Computed minibinder trials against UPF0310 protein DEW08_28750

The target is UPF0310 protein DEW08_28750, from Pseudomonadota, and the sequence used here may be one domain of it.

Target sequence: MAVRSWIAVACAEHVRRGRAEGFMQVCHGKAAPLRRLSAGDRVAYYSPTVTFRGPDPLQAFTAIGLVRPGAPYQADMGYGFHPFRRDVDWLDGAEAPIRPLLDRLEFARGGRTWGYQLRFGLFEVSGADMDLIAGAMGLDDLALRLPPPAQPEIPALLHR

Starting binder, 64 residues: DSRLHLIIEDLVYQIEDAIDENDEEKAREIIELFRRIVEESGNEEFDRLYREMYRKYQEFLRRQ

Structure prediction before any mutation:
Amino acid sequence: MAVRSWIAVACAEHVRRGRAEGFMQVCHGKAAPLRRLSAGDRVAYYSPTVTFRGPDPLQAFTAIGLVRPGAPYQADMGYGFHPFRRDVDWLDGAEAPIRPLLDRLEFARGGRTWGYQLRFGLFEVSGADMDLIAGAMGLDDLALRLPPPAQPEIPALLHR
Amino acid sequence: DSRLHLIIEDLVYQIEDAIDENDEEKAREIIELFRRIVEESGNEEFDRLYREMYRKYQEFLRRQ
Repeated sequence: MAVRSWIAVACAEHVRRGRAEGFMQVCHGKAAPLRRLSAGDRVAYYSPTVTFRGPDPLQAFTAIGLVRPGAPYQADMGYGFHPFRRDVDWLDGAEAPIRPLLDRLEFARGGRTWGYQLRFGLFEVSGADMDLIAGAMGLDDLALRLPPPAQPEIPALLHR
Repeated sequence: DSRLHLIIEDLVYQIEDAIDENDEEKAREIIELFRRIVEESGNEEFDRLYREMYRKYQEFLRRQ
């Protein structure tokens, strides 16, 4: 099966928590969006702001990684909050503003505004868009490629 | 506490959903929980969000 590429949307503070602990949450902690992901899919977070609905725009890609095997699972955050999560091997990508990329991003060129798709919490993008994002985040092209299926199993992904 | 950032996100969405569903009791319960968390945390960003949500909640009550 072909690897798919996705953008998730959350403020930078939200993304920082997931990066530190190796998970992602989308769409208010819902399970159904996470079930669309397959192991080895590529995901990048776009952060419109530093803090949730905060006054300071960031408008940058703030995380990029590879979806790990496993189904969505619930965490107990207290206060009656039990979000669904999925584990991700987050790569060491640098924050990258979206604006220099807008003319080249396929998902941003349709419709009236470049931000239309970014209103959704999780959406699929082309491999070319993900490659562009990864390059802007300072990653080597090889860092996001899935090894061919003939690679000996990838214990590092399973051990994270 | 970075855990609270995710909880606050959820509370904001719950209030907005309750208002959209015209569920006054749920909106009140969540606003009250939000207030307690803000008071316990002392976080100025959470306080700003709370004040914004409280304004929306008051506007919702006027429409009832």

Nothing below was measured at the bench: the structures, the contacts and the effects on binding are all computational predictions.

Trial 1 makes E9Q + L49I on the starting design, which is the first baseline. The binder's E9, on helix 1, hydrogen-bonds to the target's H14 and also lies against H14 and F52. L49, on helix 3, packs against F52 as well. The double mutant scores far below the baseline, which stays as it was. The model no longer places the binder with confidence, so no new contacts can be read. Q9 keeps the size of E9 but loses its negative charge, which may matter beside a histidine; the share owed to L49I is unknown.

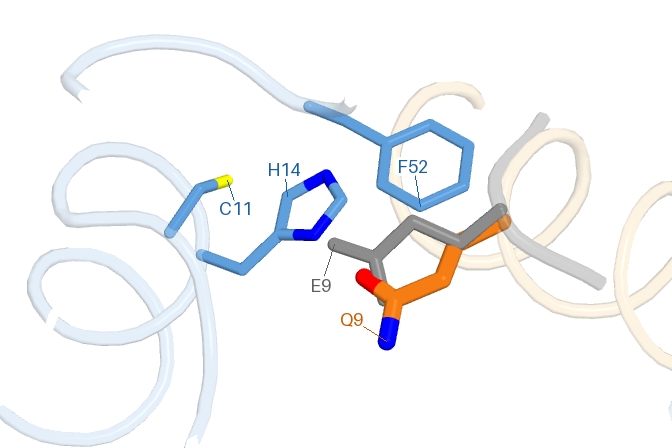
Close-up of E9Q, with the old side chain in gray, the new one in orange and the target's C11, H14 and F52 in blue. In every panel, a dashed line is a polar contact in that particular model; a bond that most other predictions lack is treated as absent in the text.

Trial 2 pairs D10N + V12R, both on helix 1. In the baseline, D10 only grazes the target's H28, while V12 sits against F52. The pair scores far below the baseline and is dropped. Here too the predicted placement is too uncertain to show what N10 or R12 touches. A plausible reason is that R12 puts a long, charged side chain where a small greasy one had met an aromatic ring, close to the target's own R53.

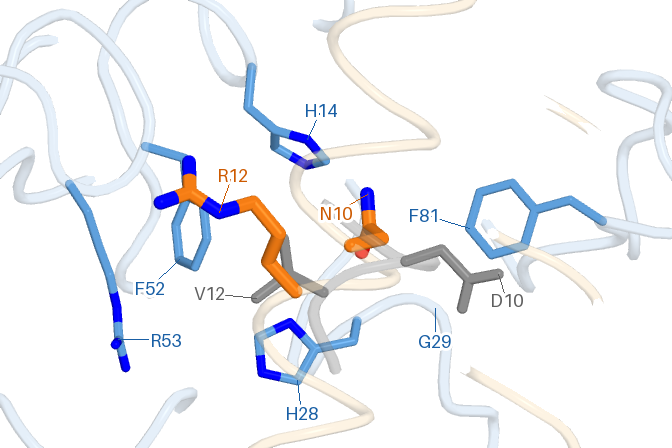
Close-up of D10N and V12R, with the target's H14, H28, G29, F52, R53 and F81.

Trial 3 keeps D10N but joins it to H5I. H5, near the start of helix 1, packs against the target's E13, and D10 still has only its light touch on H28. This combination scores above the baseline and becomes the new baseline. I5 still packs against E13, N10 now rests on the target's F81, and the binder's L4 gives up its contact with Y79. The new contact at F81 may help, since an uncharged N10 can sit beside an aromatic ring without burying a charge. The two mutations are not separated, but D10N is evidently compatible with a good score.

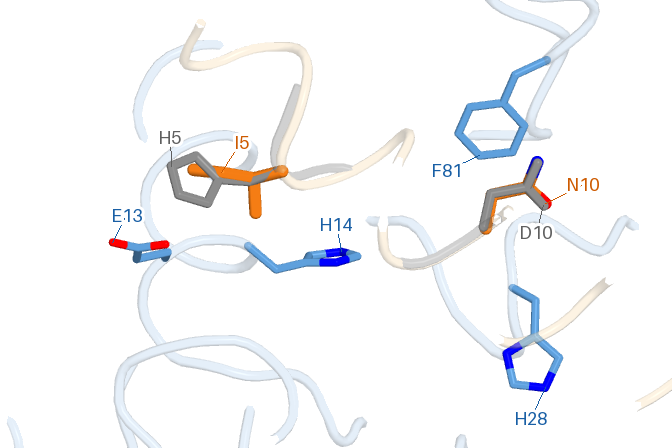
Close-up of D10N and H5I, with the target's E13, H14, H28 and F81.

Trial 4 makes I5H + I37V, returning position 5 to histidine while N10 stays. I5 packs against the target's E13; I37, on helix 2, packs against Y79. The result scores below the baseline, which is retained. H5 gains a hydrogen bond to E13 and still packs there, and V37 still reaches Y79. The added hydrogen bond evidently does not make up for what is lost, perhaps because both mutations reduce greasy surface.

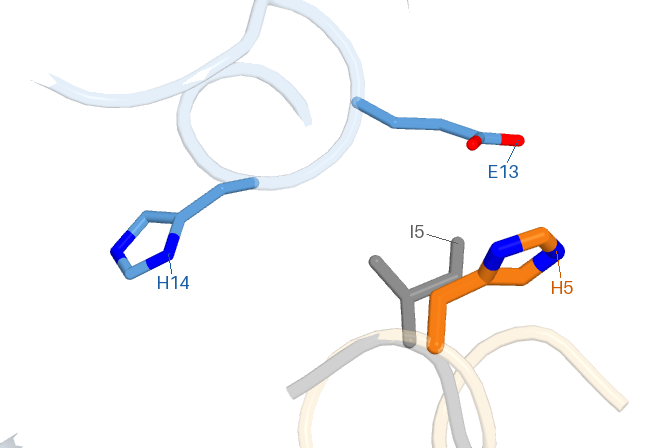
Close-up of I5H, with the target's E13 and H14.

Trial 5 makes V12T + L33F. V12 packs against the target's F52, and L33, on helix 2, packs against Y79. The double mutant scores below the baseline and is not carried forward. Both new residues touch the same target residues as before, so the contact list alone does not explain the drop. One possibility is that the hydroxyl of T12 suits the aromatic F52 less well than the wholly nonpolar valine.

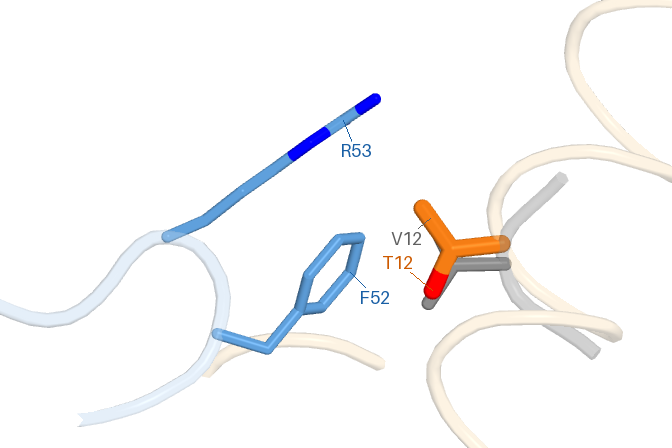
Close-up of V12T, with the target's F52 and R53.

Trial 6 makes I7T + E9D on helix 1. I7 packs against the target's Y79, and E9 holds its hydrogen bond to H14 while touching F52. This version scores far below the baseline, so the baseline stands. The model gives no placement firm enough to read contacts from. D9 keeps the negative charge on a shorter side chain, and T7 is smaller and more polar than isoleucine; either change could weaken the fit, and the trial cannot say which matters more.

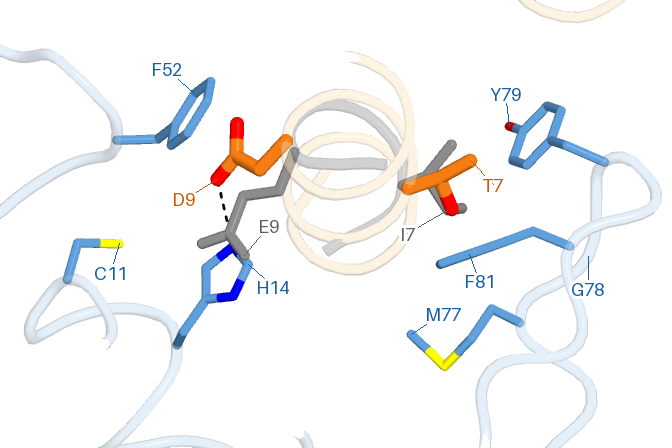
Close-up of E9D and I7T, with the target's C11, H14, F52, M77, G78, Y79 and F81.

Trial 7 makes I5N + E16Q. I5 packs against the target's E13. E16, farther along helix 1, forms a salt bridge with the target's R53. The score falls far below the baseline, which does not change. The binder's position becomes uncertain, leaving no contacts to compare. Q16 has no charge with which to pair with R53, and that is a likely part of the loss, though the polar N5 may contribute too.

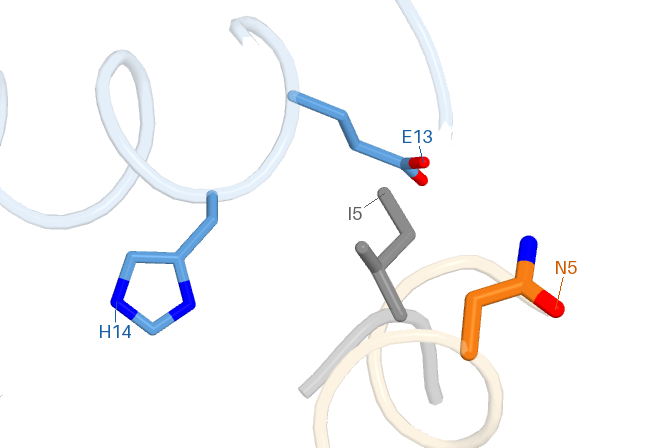
Close-up of I5N, with the target's E13 and H14.

Trial 8 makes E9V + N10Y. E9 has its hydrogen bond to the target's H14 and its contact with F52; N10 packs against F81. The pair scores below the baseline and is set aside. This time the contacts are readable, and there are more of them: V9 touches H14, C27 and F52, while Y10 reaches H28, G29 and F81. Extra packing therefore does not rescue the score, perhaps because valine cannot replace the hydrogen bond to H14.

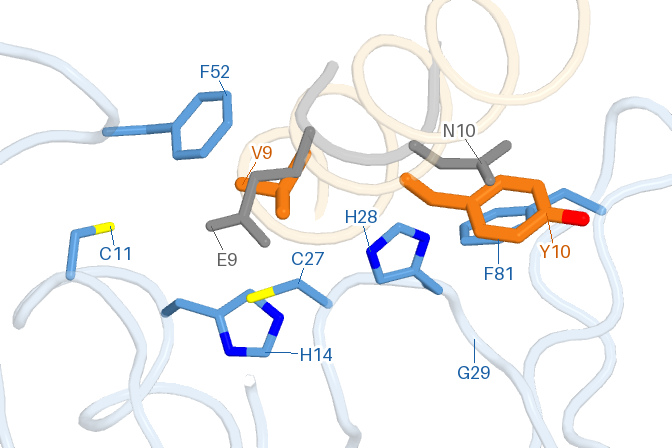
Close-up of E9V and N10Y, with the target's C11, H14, C27, H28, G29, F52 and F81.

Trial 9 makes E16D + L49A. E16 is the partner of the target's R53 in a salt bridge, and L49 packs against F52. The result scores far below the baseline, and neither mutation is kept. No dependable placement comes out of the model. D16 has the right charge but a shorter reach, and A49 offers much less greasy surface to F52, so both changes plausibly cost something.

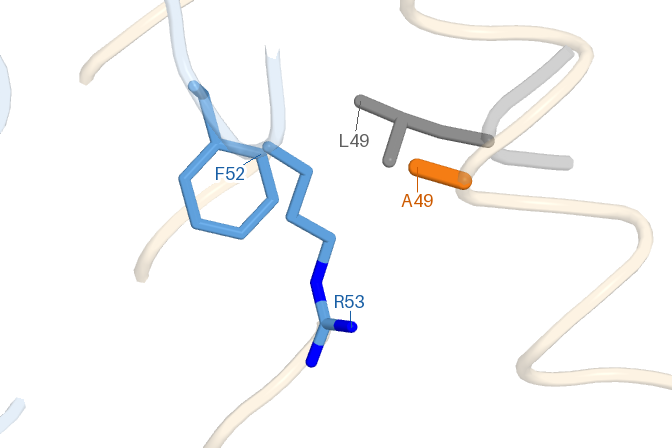
Close-up of L49A, with the target's F52 and R53.

Trial 10 makes R3Y + E9R. R3, at the beginning of helix 1, packs against the target's M77, and E9 hydrogen-bonds to H14. The double mutant scores far below the baseline and goes no further. Its predicted placement is unreliable, so the new contacts stay unknown. R9 reverses the charge of E9, which should suit a histidine poorly, as histidine can itself carry positive charge. The effect of R3Y cannot be isolated.

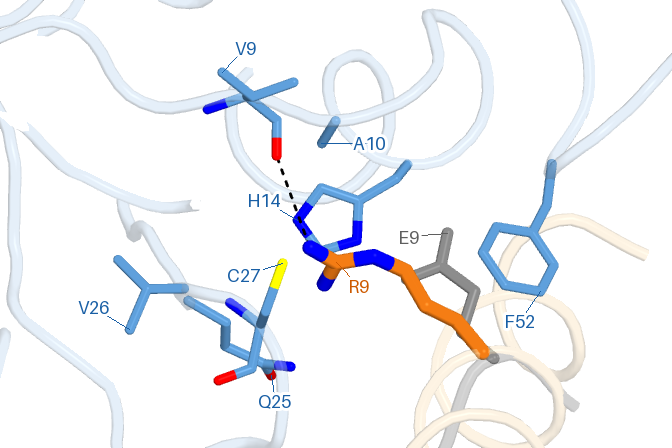
Close-up of E9R, with the target's V9, A10, H14, Q25, V26, C27 and F52.

Trial 11 makes E9Y + M53E. E9 keeps its usual place against the target's H14 and F52, and the binder's M53, on helix 3, only brushes the target's R53. The score lands far below the baseline, which remains in place. Once more the model cannot settle the binder's position. E53 would bring a charge opposite to that of R53, yet the pair still fails to hold its score. The likelier cost is at position 9, where tyrosine is bulkier and lacks the acid group.

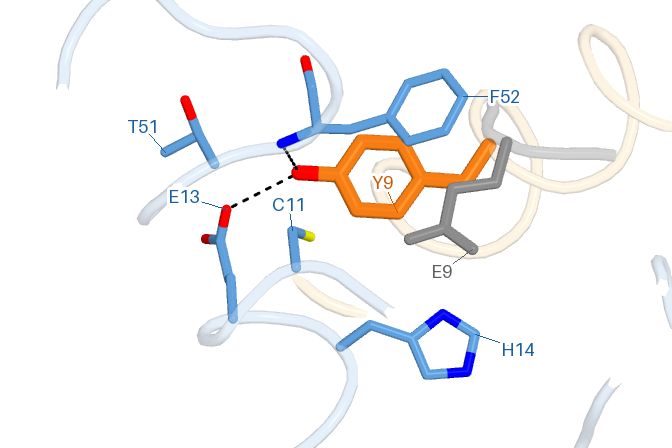
Close-up of E9Y, with the target's C11, E13, H14, T51 and F52.

Trial 12 makes L33K + L49K. L33 packs against the target's Y79 and L49 against its F52. The two lysines score below the baseline, so the leucines stay. K33 hydrogen-bonds to the backbone of Y79, and K49 to the backbone of F52 and R53, while the binder's R48 loses its own hydrogen bond to the R53 backbone. Polar contacts appear to be a poor trade for greasy packing against these two aromatic residues.

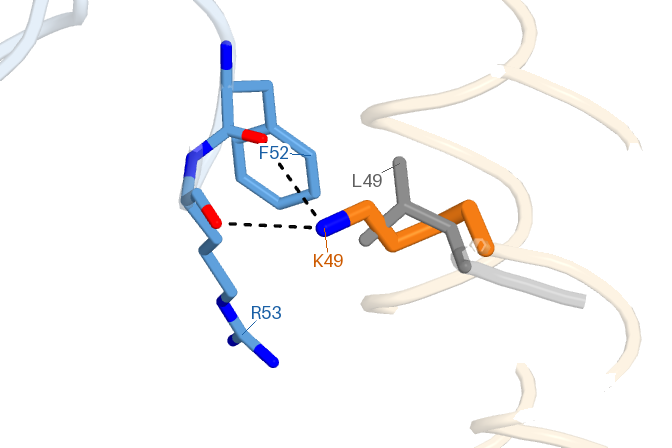
Close-up of L49K, with the target's F52 and R53.

Trial 13 makes L4D + V12L on helix 1. L4 only skims the target's Y79, and V12 packs against F52. The combination scores far below the baseline and is discarded. On paper the contacts look favorable: D4 forms a salt bridge with the target's R17, L12 still packs against F52, and I5 now touches F52 too. The contacts do not explain the result, and the trial does not show which mutation is responsible.

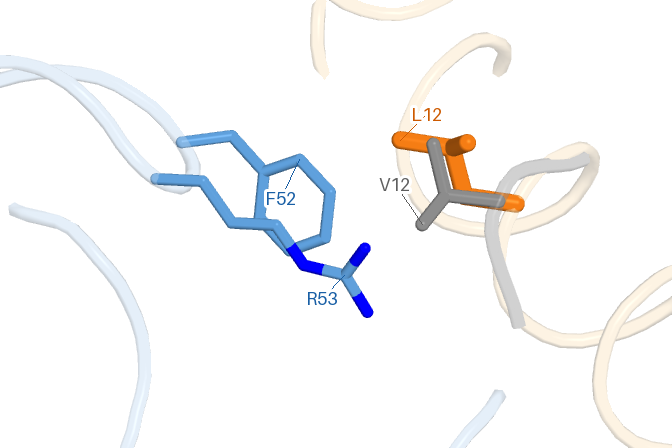
Close-up of V12L, with the target's F52 and R53.

Trial 14 makes L6V + E16D. L6, on helix 1, packs against the target's H14, R17, F23 and M77, and E16 pairs with R53. The result scores far below the baseline, which holds. V6 keeps H14 and M77 but loses R17 and F23, and D16 has no lasting contact with the target. L4 picks up Y79, L49 picks up R53, and K56 is no longer crowded against the like-charged R53, but none of this compensates. Both new side chains are shorter, which fits the contacts they lose.

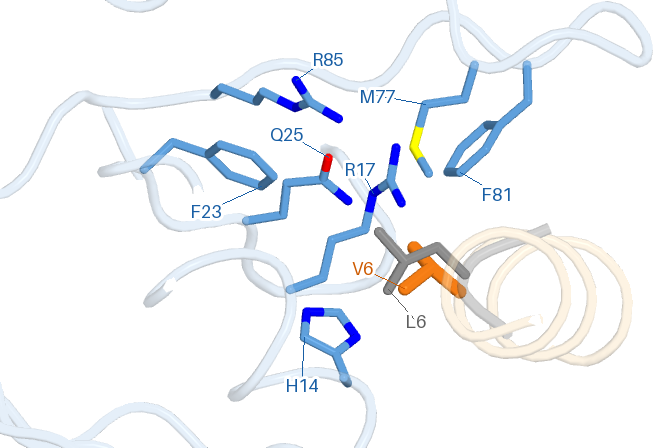
Close-up of L6V, with the target's H14, R17, F23, Q25, M77, F81 and R85.

Trial 15 makes L6F + E45N. L6 has the same four target neighbors, H14, R17, F23 and M77, and E45, on helix 3, packs against T51. This pair scores above the baseline and replaces it. F6 keeps all four neighbors and adds Q25, and I5 now also touches H14. N45 has a lighter hold on T51, and R48 loses its hydrogen bond to the R53 backbone. The larger aromatic ring probably fills this patch more fully, though E45N comes with it and may play a part.

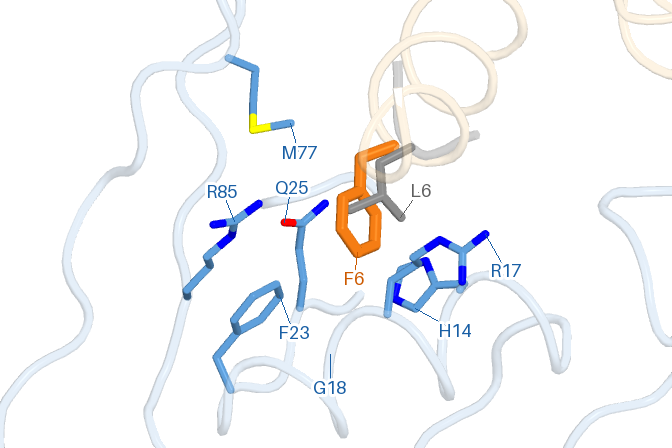
Close-up of L6F, with the target's H14, R17, G18, F23, Q25, M77 and R85.

Trial 16 makes L33I + R48F. L33 packs against the target's Y79, and R48, on helix 3, makes slight contact with G54 and P55. The double mutant scores below the baseline, and F6 and N45 carry on without it. I33 still packs against Y79, but F48 finds no steady partner on the target. An aromatic side chain with nothing to pack against probably adds little at position 48.

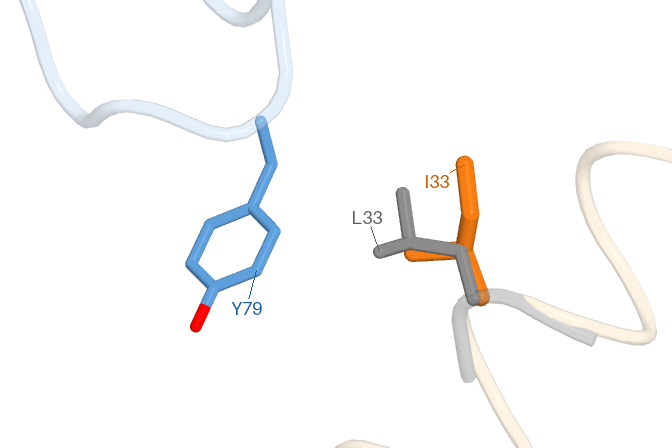
Close-up of L33I, with the target's Y79.

Trial 17 makes F46Y + M53Q on helix 3. F46 barely meets the target's E13, and M53 is at the fringe of R53. The pair scores above the baseline and becomes the new one. Y46 now hydrogen-bonds to E13 and packs against it, whereas Q53 touches R53 as faintly as methionine did. The hydroxyl that tyrosine adds to the ring is the likeliest source of the gain, although M53Q is not tested apart from it.

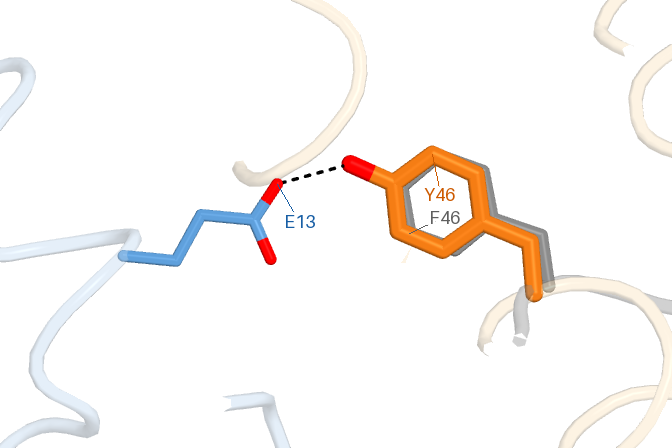
Close-up of F46Y, with the target's E13.

Trial 18 makes L11F + E52N. Neither L11, on helix 1, nor E52, on helix 3, has a steady contact with the target. The result scores level with the baseline, so neither mutation is adopted. F11 now packs against the target's Y79, I5 adds R17 and I7 adds M77, while N52 still touches nothing. Why the added contacts bring no gain is not clear from the model.

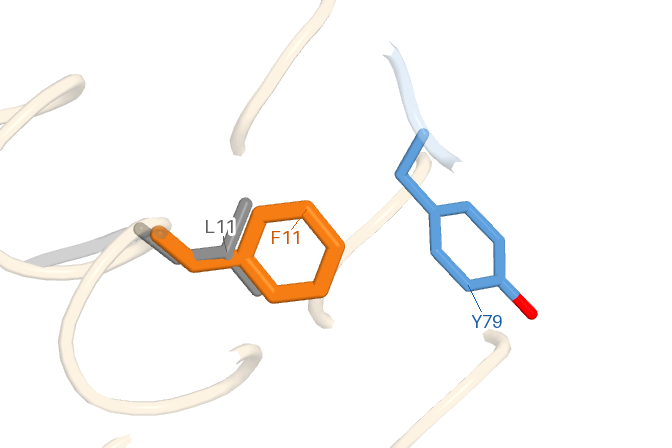
Close-up of L11F, with the target's Y79.

The best design overall is therefore the one from trial 17. It differs from the starting binder by H5I, L6F, D10N, E45N, F46Y and M53Q, and it scores far above it, with a confidently predicted interface.

Final binder: DSRLIFIIENLVYQIEDAIDENDEEKAREIIELFRRIVEESGNENYDRLYREQYRKYQEFLRRQ

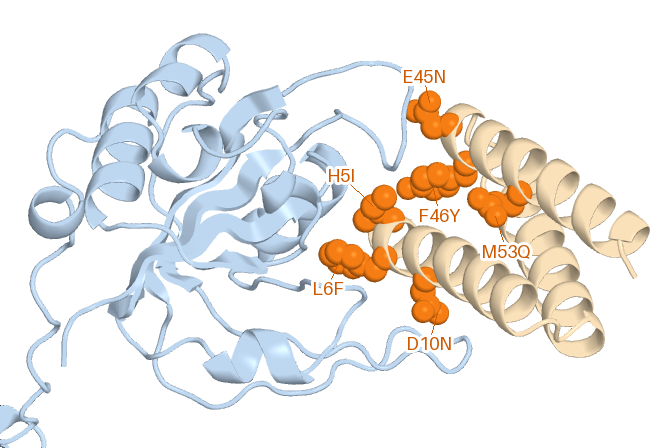
The whole final complex, with the target in pale blue, the binder in pale orange and the side chains that differ from the start as orange spheres.

Taken together, the predictions favor a binder whose first helix carries most of the interface. Position 6 wants a large greasy side chain, best of all phenylalanine, among the target's H14, R17, F23, Q25 and M77. Position 5 favors isoleucine near E13 and H14; histidine and asparagine both accompany lower scores there. Position 12 favors valine against F52, since arginine, threonine and leucine all come with losses.

Two acids look worth keeping. E9 faces H14, and glutamine, aspartate, valine, arginine and tyrosine all fare worse in its place. E16 pairs with R53, and neither glutamine nor the shorter aspartate holds up. Every one of these swaps is made alongside another mutation, so the pattern is stronger than any single trial.

The other helices add support. Leucine is favored at position 33 against Y79 and at position 49 against F52, and lysine serves neither place well. Tyrosine at position 46 suits E13, and asparagine at position 10 can rest on F81. These last two preferences also come from paired mutations.

What the predictions advise against is trading greasy packing on F52 or Y79 for polar contacts, shortening or neutralizing the two acids, and judging a mutation by its number of contacts, since several designs gain contacts without gaining score. One open question is K56, which sits near the like-charged R53 in the final design and is never varied here.